# Side-chain chemistry of an antibody Fv against archaeal Rpo5

A site that mixes hydrophobic side chains with charged helices and a loop poses a double problem: a binder must cover the nonpolar surface while giving partners to the polar groups it removes from water. Here the site belonged to the archaeal DNA-directed RNA polymerase subunit Rpo5.

Target sequence: MTDQKPKIQIKPSEHVLVPKHEIVGEEERRTILERYGIRPDQLPYILSSDPAAKEIGAQPGDIVKVTRRSQTAGVSIYYRYVVEG

Starting Fv: VH: QVQLEQSGAEVKKPGSSVKVSCKASGPTSIFQFDSWVRQAPGQGLEWMGRINPYNGITNYAQKFQGRVTFTADKSTATSYMELRSLKSEDTAVYYCARNELIGNGLHIVVWGLGTTVTVSS VL: DIVMTQSPLSLPVIPGEPASISCRSSQSLYLSDFGNLLDWYLQKPGQSPQLLIYLASNRASGVPDRFSGSGSGTDFTLTISRVEAEDVGVYYCLQNYDPKGPTFGGGTKLEIK

Backbone model:
């Protein structure tokens, strides 16, 4: 006899309250930094060992876009600079 | 839920300067710029410029270049707008406003209540 | 500078009727990866402005769904499907495209007949 009780697994990136993380492409990177006058070292850091960074394969020097959805149809975007760690 | 508290009304003589303060409370980030917008009596909105309070980088509207200075004090979460060589046409309500990054754009989202500056002899 | 032209200057309406406000820019506001960098603000009598619509068509947090934005490039419209008394005030469009800074339209005053 086989038990078929499903296990519920929740990945951090799939949870509704956990922001989406994605690596910023070259054109968006240039535009964000140049248009708003921001150097990469002024961004908040995320370690390359952080679970969210690992999940998307982010490497030191990458910029990660963090998108938070709200129930009021708002969208907030944050950027993190990947550093070794 | 950032909130912006502005300094009180000012009455100034032509040729003088005014310095308006804007204290932010609540969460902040590197992409939350402070804009300054004015509105003369019975007129529309006029963007004066913005400052990034984390790095001090400023962007002034052409009309105000050379007459206005923005500063920020991170220890008090307060931004300042100083307008020099005041003229009667500078009589206006001066708003500070917080820009936020939404959908890859920098948008004005939260507004202070405004500071009335009256320039008269 | 990018010039923003609004029409009409004044818009008297009867509560429950639709309203439509036009905003035209002197150049395209479309930016790849960003969309149409056009925002709408409402300034109610005696109040500070408040954000209604960002990126031409997205409602800001807490804005009723009777407000909608449309258009692209140089031509944009704010539509109120059923005007309520609380909607009175001056509506401003804002171009957010120019790195040198945004510019506001001249405003449209919405009034109850």
């Amino acid at each position: 006899m086989t038990d078929q009780k499903p296990k519920i697994q929740i990945k951090p990136s799939e949870h509704v309250l956990v922001p989406k993380h994605e690596i910023v492409g070259e054109e968006e990177r240039r535009t964000i930094l140049e248009r708003y006058g921001i150097r990469p070292d002024q961004l908040p850091y995320i370690l390359s060992s952080d679970p969210a960074a690992k999940e998307i394969g982010a490497q030191p020097g990458d910029i990660v876009k963090v998108t938070r959805r709200s129930q009021t149809a708002g969208v907030s975007i944050y950027y993190r600079y990947v550093v070794e760690g | 839920q950032v909130q912006l508290e502005q300094s009180g009304a000012e009455v100034k003589k032509p040729g003088s300067s005014v310095k308006v303060s804007c204290k932010a409370s609540g969460p902040t980030s590197i992409f939350q710029f402070d804009s300054w917008v004015r509105q003369a009596p019975g007129q529309g909105l006029e963007w004066m410029g913005r400052i990034n309070p984390y790095n001090g980088i400023t962007n002034y509207a052409q009309k105000f270049q050379g007459r206005v200075t923005f500063t920020a004090d991170k220890s008090t979460a307060t931004s300042y707008m100083e307008l020099r060589s005041l003229k009667s046409e500078d009589t206006a309500v001066y708003y500070c406003a917080r820009n936020e990054l939404i959908g890859n754009g920098l948008h004005i989202v939260v507004w202070g209540l405004g500071t009335t500056v009256t320039v008269s002899s | 500078d990018i010039v923003m032209t609004q029409s009409p200057l004044s818009l008297p309406v009867i509560p429950g009727e639709p309203a439509s406000i036009s905003c035209r820019s002197s150049q395209s506001l479309y930016l790849s990866d960003f969309g149409n960098l056009l925002d709408w603000y409402l300034q109610k009598p005696g109040q500070s402005p408040q954000l209604l619509i960002y990126l031409a068509s997205n409602r800001a947090s807490g804005v009723p769904d009777r407000f909608s934005g449309s258009g692209s490039g140089t031509d944009f419209t704010l539509t109120i499907s059923r005007v309520e008394a609380e909607d009175v005030g001056v509506y401003y469009c804002l171009q957010n495209y120019d790195p040198k800074g945004p510019t506001f339209g001249g405003g449209t005053k919405l009034e109850i007949k």

All structures and outcomes came from a prediction model and its scoring of the interface, without experimental confirmation. Numbering is sequential along each chain. Binder residues are labelled VH or VL, and all others belong to the target.

## 1. VH p.Asn104His and p.Gly105Ile

The CDR-H3 edits VH p.Asn104His and p.Gly105Ile were predicted to be tolerated, ranking about level with the start. VH Asn104 had hydrogen-bonded to target Tyr79 and, through its backbone, to Tyr36. The histidine instead bonded to Glu28 and Lys65 and lay against Glu28 and Ile32, while the isoleucine reached Arg35. This exchange brought no net benefit, and the starting design was kept.

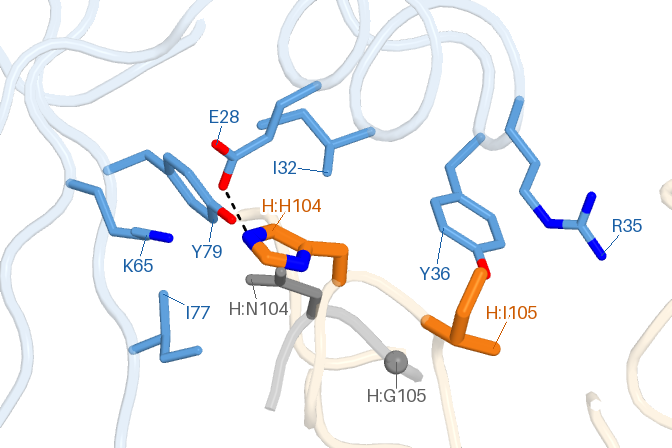
VH p.Asn104His and p.Gly105Ile, with old side chains in gray, new ones in orange, and target residues including Glu28, Arg35, Tyr36 and Lys65 in blue. These views use one predicted model apiece and draw its polar contacts as dashes; the text follows the consensus of the predictions, so the two can differ.

## 2. VH p.Phe33Leu and p.Gly105Asp

The candidate carrying VH p.Phe33Leu and p.Gly105Asp ranked worse than the start. VH Phe33 had rested against target Tyr36, which VH Gly105 only grazed. Losing the aromatic contact may have mattered, but the new complex could not be modelled reliably, and neither edit could be singled out.

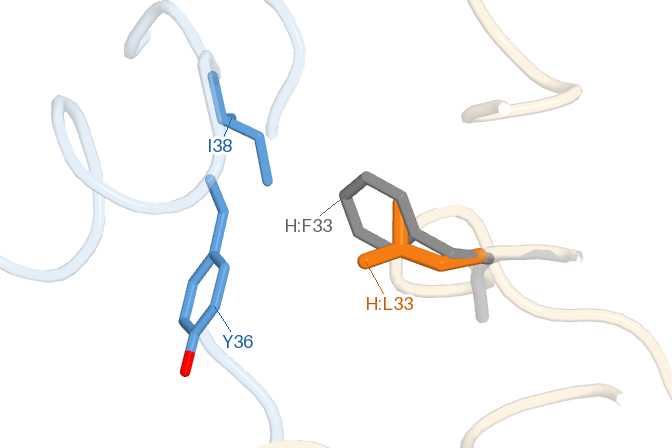
VH p.Phe33Leu laid onto the earlier pose, beside target Tyr36 and Ile38.

## 3. VH p.Phe31Ile and p.Asn55Thr

Together, VH p.Phe31Ile and p.Asn55Thr left the ranking essentially unchanged and were not retained. In CDR-H1, VH Phe31 had spanned target Ile32, Tyr36, Ile38, Leu43 and Tyr79, whereas the smaller isoleucine met Gln42 and Leu43. The threonine touched Arg39, giving up the asparagine's hydrogen bond to Gln42. The binder also shifted so that VH Asn52 bonded to Gln42 and VH Tyr54 leaned on it, perhaps offsetting the losses.

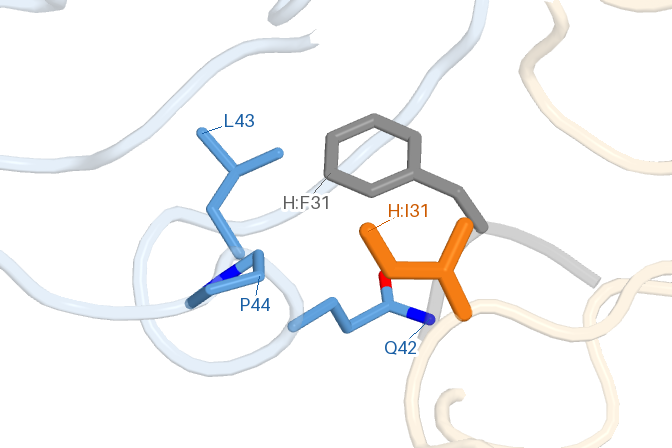
VH p.Phe31Ile near target Gln42, Leu43 and Pro44, with the old binder laid onto the new pose.

## 4. VH p.Asn104Arg and p.Gly105Asp

Combining VH p.Asn104Arg with p.Gly105Asp was predicted to weaken binding relative to the start. The edits put opposite charges side by side where CDR-H3 had bonded to target Tyr36 and Tyr79. The long arginine may have been unable to reproduce the asparagine's geometry, although no dependable pose was available to show this.

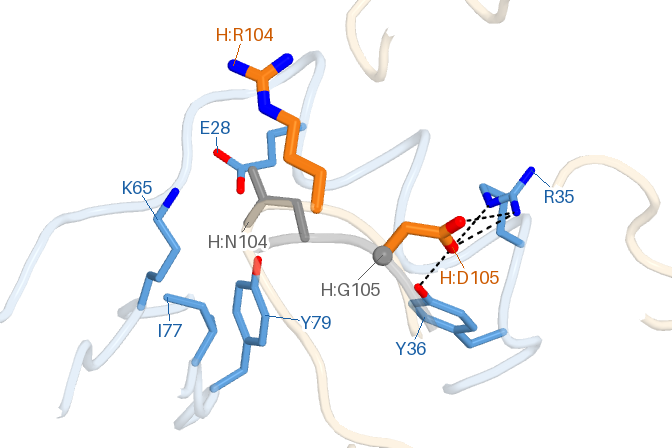
VH p.Asn104Arg and p.Gly105Asp among target residues including Arg35, Tyr36 and Tyr79.

## 5. VH p.Phe31Pro and p.Leu101Val

With VH p.Phe31Pro and p.Leu101Val, the candidate was inferior to the start by the score. The phenylalanine had covered the hydrophobic patch around target Ile38, and the CDR-H3 leucine had reached Ile77 and Tyr79 on a strand. Shortening both plausibly left nonpolar surface uncovered, though the binder's placement was uncertain.

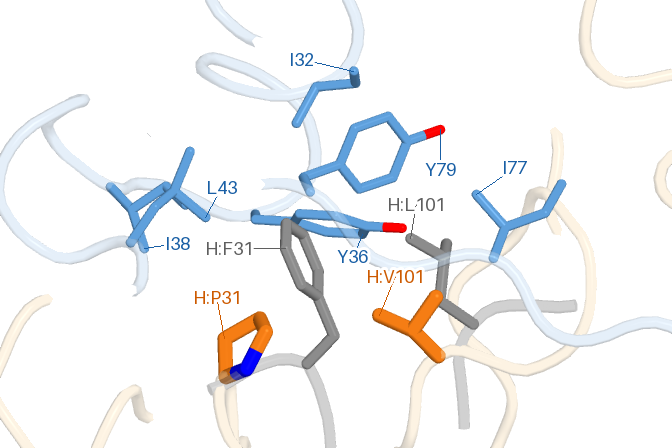
VH p.Phe31Pro and p.Leu101Val with target Ile32, Tyr36, Ile38, Leu43, Ile77 and Tyr79.

## 6. VH p.Gly105Glu and p.Leu106Phe

The pair VH p.Gly105Glu and p.Leu106Phe was predicted to be damaging, so the start remained the best design so far. VH Leu106 had engaged target Tyr36 through both packing and a backbone hydrogen bond. Enlarging adjacent residues may have crowded this part of CDR-H3, but the predicted complex was too uncertain to tell.

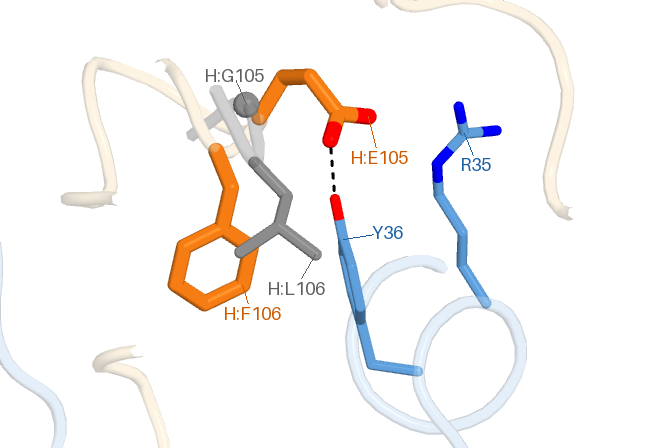
VH p.Gly105Glu and p.Leu106Phe beside target Arg35 and Tyr36.

## 7. VH p.Phe33His and p.Gly105Asp, VL p.Asn96Ser

The combination of VH p.Phe33His, VH p.Gly105Asp and VL p.Asn96Ser ranked far better and became the best design so far. Where phenylalanine had simply rested on target Tyr36, VH His33 hydrogen-bonded to its backbone. VH Asp105 formed a salt bridge with Arg35, which also bonded to the backbone of VL Ser96 in CDR-L3.

The pose shifted. In CDR-H2, VH Asn52 and VH Asn55 bonded to the backbone of target Gly37 and VH Ile57 met Ile38, while VH Phe31 left Ile32, Ile38 and Tyr79. Backbone groups at a helix end often lack internal partners, which may explain why polar residues suited this region. The same aspartate had appeared in two inferior candidates, so any benefit from it apparently depended on its surroundings. All three edits were carried forward.

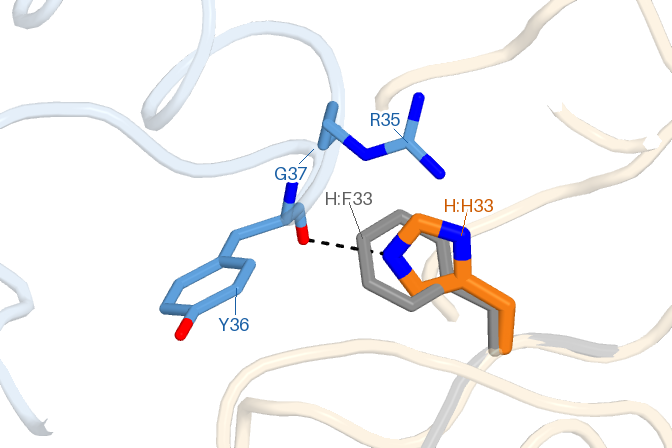
VH p.Phe33His near target Arg35, Tyr36 and Gly37, with the old binder laid onto the new pose.

## 8. VH p.Ile30Thr, VL p.Phe34Tyr and p.Ser96Arg

Against candidate 7, VH p.Ile30Thr with VL p.Phe34Tyr and p.Ser96Arg was predicted to weaken binding greatly. VH Ile30 had contacted target Gln42, and both VL residues had engaged Arg35. No reliable pose emerged. Repulsion between the new arginine and Arg35 was one possible cause, inseparable from the added polarity at the other positions.

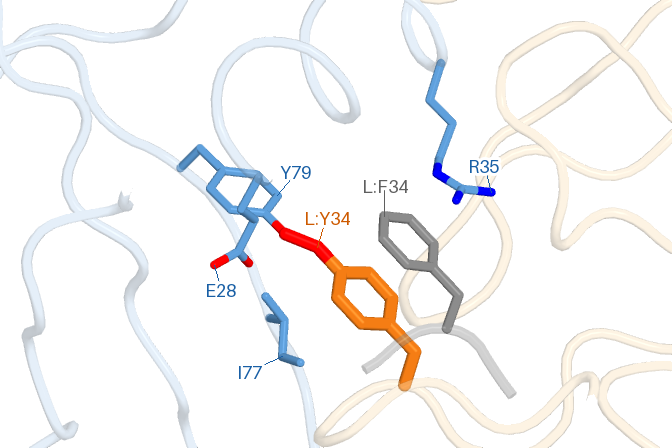
VL p.Phe34Tyr with target Glu28, Arg35, Ile77 and Tyr79.

## 9. VH p.Tyr54Asp, VL p.Asp33Gln

Introducing VH p.Tyr54Asp and VL p.Asp33Gln gave a design inferior to candidate 7 by the score. VH Asp54 gained a hydrogen bond to target Gln42. In CDR-L1, the glutamine relieved a like-charge approach to Glu28 but lost the salt bridge to Lys65 and the contact with Ile77, and VL Leu31 slipped off Arg35. Those losses probably outweighed the gains.

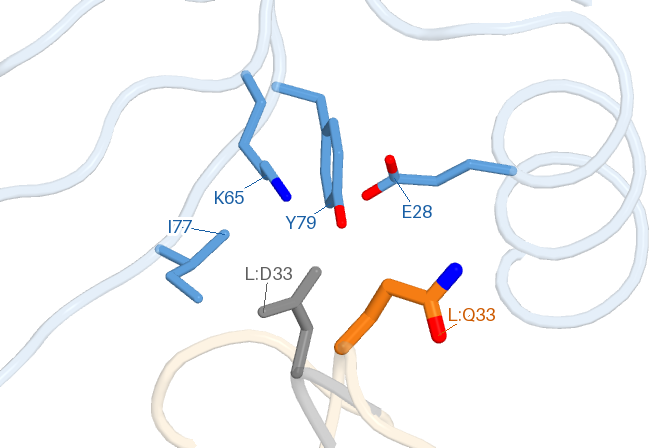
VL p.Asp33Gln with target Glu28, Lys65, Ile77 and Tyr79.

## 10. VH p.Asp105Tyr, VL p.Phe34Leu

The edits VH p.Asp105Tyr and VL p.Phe34Leu were predicted to be severely damaging to candidate 7. Both replaced partners of target Arg35: a carboxylate that balanced its charge and an aromatic ring that lay against it. Arginine favors both kinds of neighbor, so their removal was a plausible cause, although the binder could not be placed with confidence.

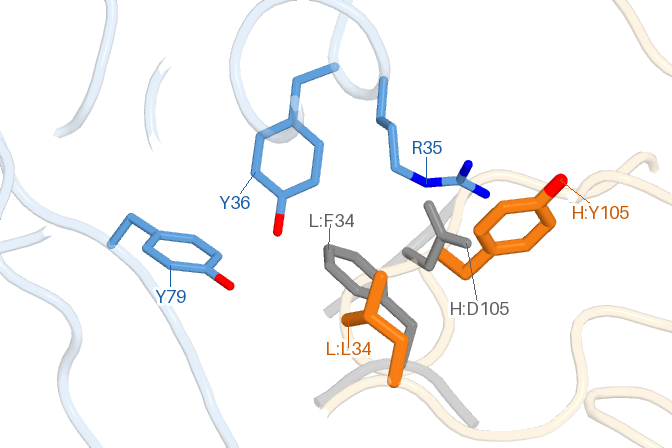
VL p.Phe34Leu and VH p.Asp105Tyr laid onto the earlier pose, with target Arg35, Tyr36 and Tyr79.

## 11. VH p.Gly103Thr, VL p.Leu31Met

With VH p.Gly103Thr and VL p.Leu31Met, the design ranked far worse than candidate 7. VL Leu31 had sat against target Arg35, which methionine only brushed, and VH Thr103 made marginal contact with Val75 and Ile77. These modest differences did not explain so large a decline.

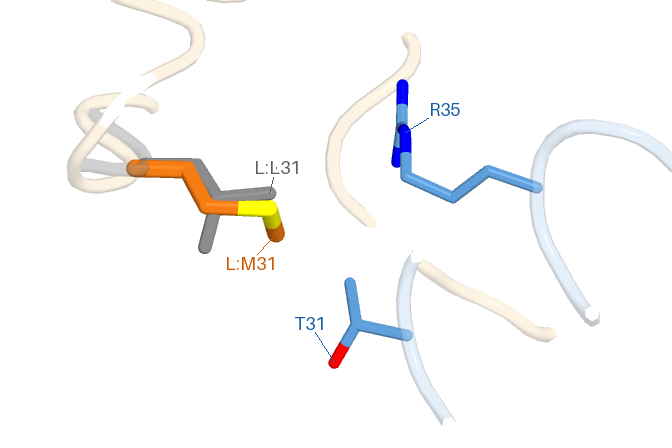
VL p.Leu31Met beside target Thr31 and Arg35.

## 12. VH p.Asn104Asp, VL p.Phe34Leu

Pairing VH p.Asn104Asp with VL p.Phe34Leu was predicted to weaken binding sharply, leaving candidate 7 in place. VH Asn104 had touched target Ile77 and bonded through its backbone to Tyr36. The edits put a charge beside that hydrophobic isoleucine and again removed the ring next to Arg35. Either could have been costly, and no trustworthy structure distinguished them.

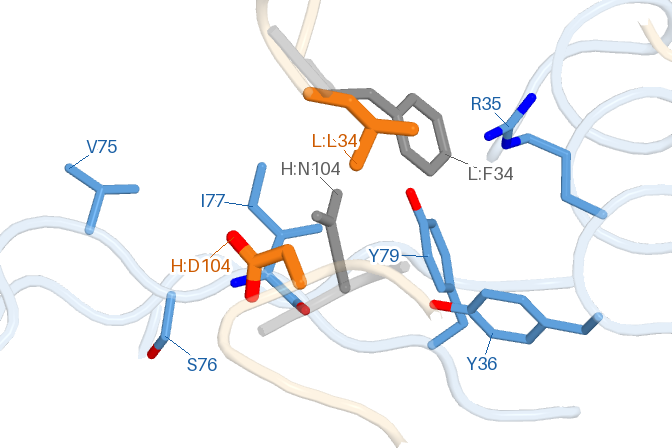
VH p.Asn104Asp and VL p.Phe34Leu laid onto the earlier pose, with target residues including Arg35, Tyr36 and Ile77.

## 13. VH p.Ile30Pro and p.Tyr54Ser

The edits VH p.Ile30Pro and p.Tyr54Ser were predicted to be advantageous, and this candidate became the best design so far. Proline preserved the contact with target Gln42, and serine hydrogen-bonded to that residue, which tyrosine had scarcely reached. VH Phe31 gained Ile38 and Pro44, and VH His33 settled against Gly37, while packing loosened between VH Leu101 and Tyr36 and between VH Asn104 and Ile77. The compact residues may jointly have let CDR-H1 and CDR-H2 fit the target loop more closely.

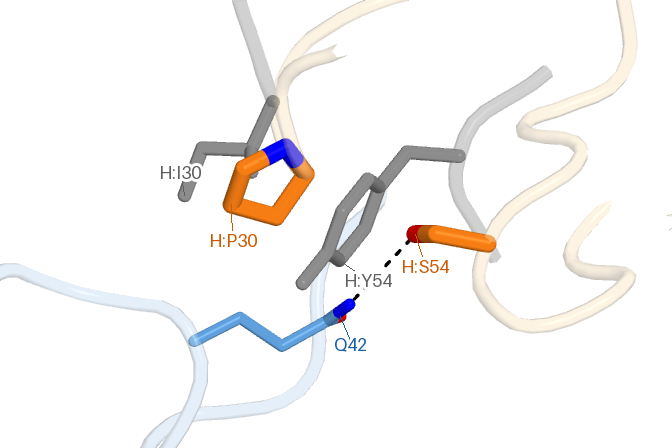
VH p.Ile30Pro and p.Tyr54Ser beside target Gln42.

## 14. VH p.Phe31Val and p.Leu101Trp

The candidate bearing VH p.Phe31Val and p.Leu101Trp was far inferior to candidate 13 by the score. VH Phe31 had covered target Tyr36, Ile38, Leu43 and Pro44, whereas VH Leu101 had only skimmed Tyr36. Valine may have been too short for that patch, or tryptophan too bulky for its own position, but the pose remained unresolved.

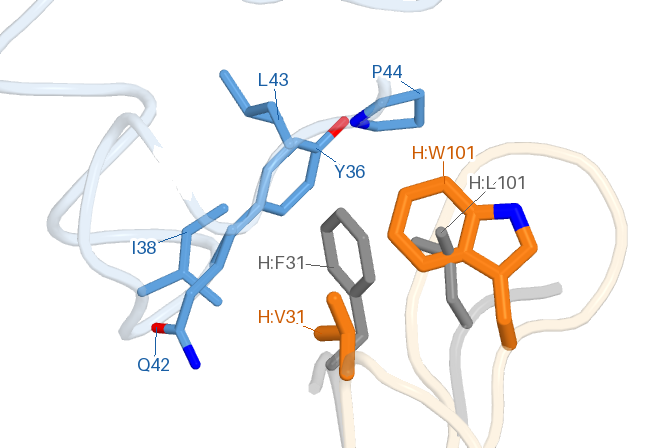
VH p.Phe31Val and p.Leu101Trp laid onto the earlier pose, with target Tyr36, Ile38, Gln42, Leu43 and Pro44.

## 15. VH p.Gly103Lys, VL p.Leu37Val

Together, VH p.Gly103Lys and VL p.Leu37Val were predicted to strengthen binding over candidate 13, and both were kept. The lysine found no stable target partner, and the valine largely withdrew from Arg35. The gains lay elsewhere: VH Arg50 bonded to the backbone of Glu34, the VL Tyr97 backbone bonded to Arg35, and VL Pro99 closed against that arginine. The shorter valine may have made room for CDR-L3, though an indirect effect of the lysine was also possible.

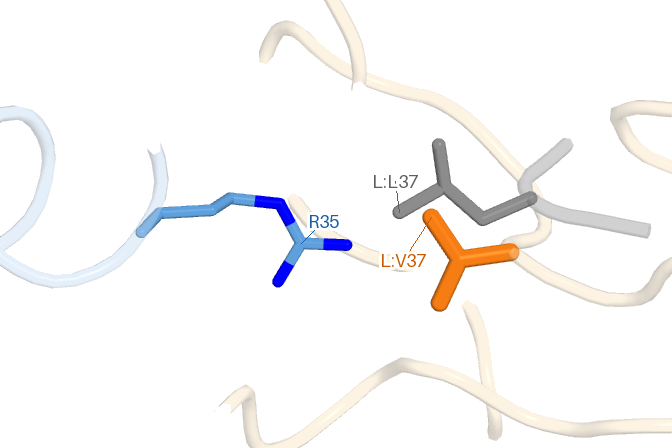
VL p.Leu37Val beside target Arg35.

## 16. VH p.Phe31Leu and p.Ser54Lys, VL p.Asp33Ala

The set of VH p.Phe31Leu, VH p.Ser54Lys and VL p.Asp33Ala ranked far worse than candidate 15. Leucine retained target Tyr36 and Ile38 but missed Leu43, lysine lost the hydrogen bond to Gln42, and alanine could not pair with Lys65. VH Pro30 also left Gln42, and VL Tyr97 and VL Pro99 released Arg35. New contacts from VH Asn104 to Ile77 and from VL Ser96 to Arg35 apparently failed to compensate.

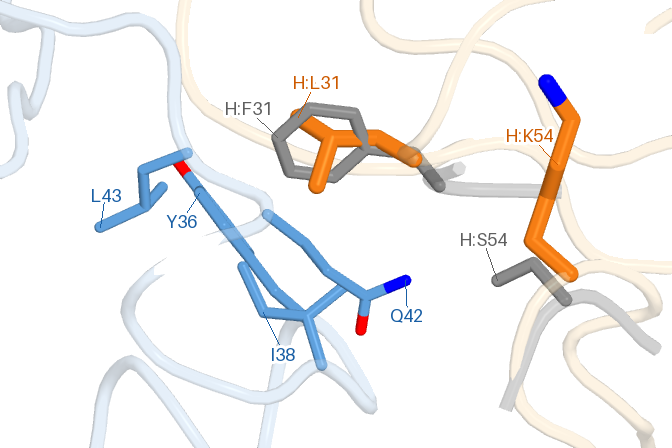
VH p.Phe31Leu and p.Ser54Lys with target Tyr36, Ile38, Gln42 and Leu43.

## 17. VL p.Leu31Ser and p.Tyr97Asp

The pair VL p.Leu31Ser and p.Tyr97Asp was predicted to be tolerated but did not displace candidate 15. The aspartate made a salt bridge with target Arg35 in place of a backbone hydrogen bond, and VH Asn104 bonded to the Ile77 backbone. In exchange, Arg35 lost its packing with VL Leu31 and VL Pro99 and its bond to VL Ser96, and VH Arg50 released Glu34. Gains and losses seemed to cancel.

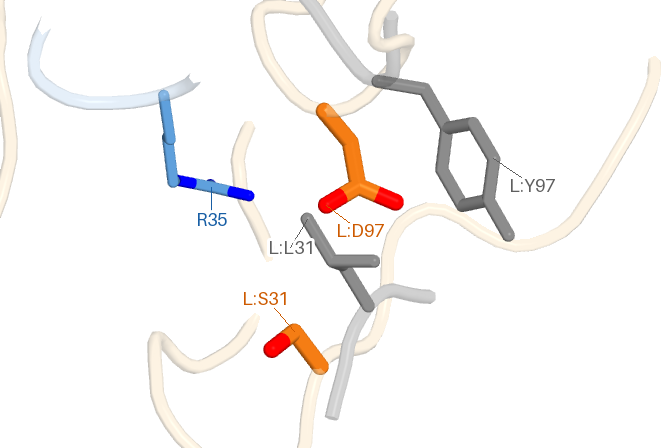
VL p.Tyr97Asp and p.Leu31Ser beside target Arg35.

## 18. VH p.Arg50Tyr and p.Ser54Arg, VL p.Asp33Pro

Applied to candidate 15, VH p.Arg50Tyr, VH p.Ser54Arg and VL p.Asp33Pro were predicted to be highly damaging. Each removed polar contacts: tyrosine lost the bonds to the backbone of target Glu34 and Arg35, arginine the bond to Gln42, and proline the salt bridge to Lys65. Packing around Tyr36 rearranged and VL Tyr97 released Arg35. The result suggested that the new packing was a poor substitute for matched polar groups.

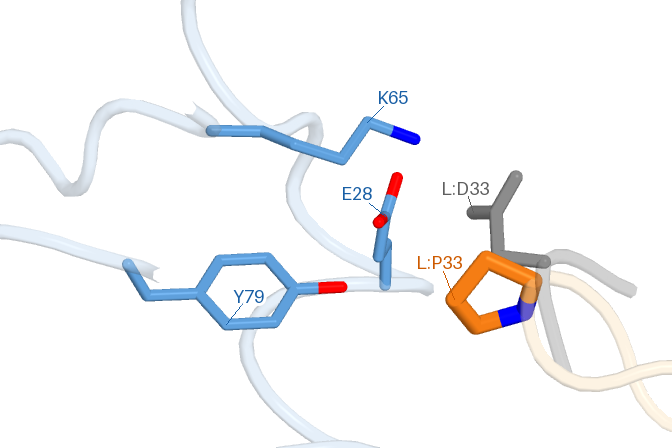
VL p.Asp33Pro near target Glu28, Lys65 and Tyr79, with the old binder laid onto the new pose.

## The resulting design and what the predictions favored

Candidate 15 was the overall best, ranking far better than the start with a confidently predicted interface. It carried VH p.Ile30Pro, p.Phe33His, p.Tyr54Ser, p.Gly103Lys and p.Gly105Asp, together with VL p.Leu37Val and p.Asn96Ser.

Final Fv: VH: QVQLEQSGAEVKKPGSSVKVSCKASGPTSPFQHDSWVRQAPGQGLEWMGRINPSNGITNYAQKFQGRVTFTADKSTATSYMELRSLKSEDTAVYYCARNELIKNDLHIVVWGLGTTVTVSS VL: DIVMTQSPLSLPVIPGEPASISCRSSQSLYLSDFGNVLDWYLQKPGQSPQLLIYLASNRASGVPDRFSGSGSGTDFTLTISRVEAEDVGVYYCLQSYDPKGPTFGGGTKLEIK

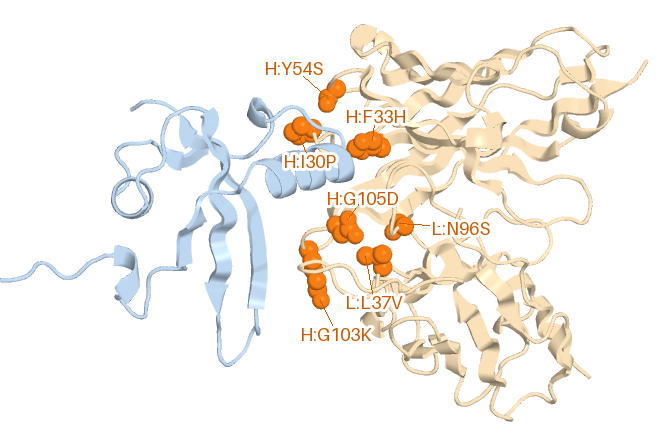
The final complex, with the target in pale blue, the binder in pale orange and side chains that differ from the start as orange spheres.

The predictions favored a binder that enclosed target Arg35, with an acid at VH 105, aromatic and aliphatic packing from VL Phe34, VL Leu31 and VL Pro99, and backbone hydrogen bonds from VL Ser96 and VL Tyr97. They also favored hydrogen-bonding side chains along the target backbone from Glu34 to Gly37, supplied by VH His33, VH Arg50, VH Asn52 and VH Asn55. Around this center, the preferred design placed a large hydrophobe at VH 31 over Tyr36, Ile38 and Leu43, compact residues at VH 30 and VH 54 beside Gln42, and complementary charges at VL Asp33 and VL Lys100 for Lys65 and Glu34.

Because edits always came in groups, preferences at single positions remained inferences. Shrinking VH Phe31 was at best tolerated, and adding a second acid for Arg35 while losing packing brought no gain. The predictions disfavored combinations that replaced VL Phe34, removed the charge of VL Asp33, or put long basic side chains at VH 54 or VL 96.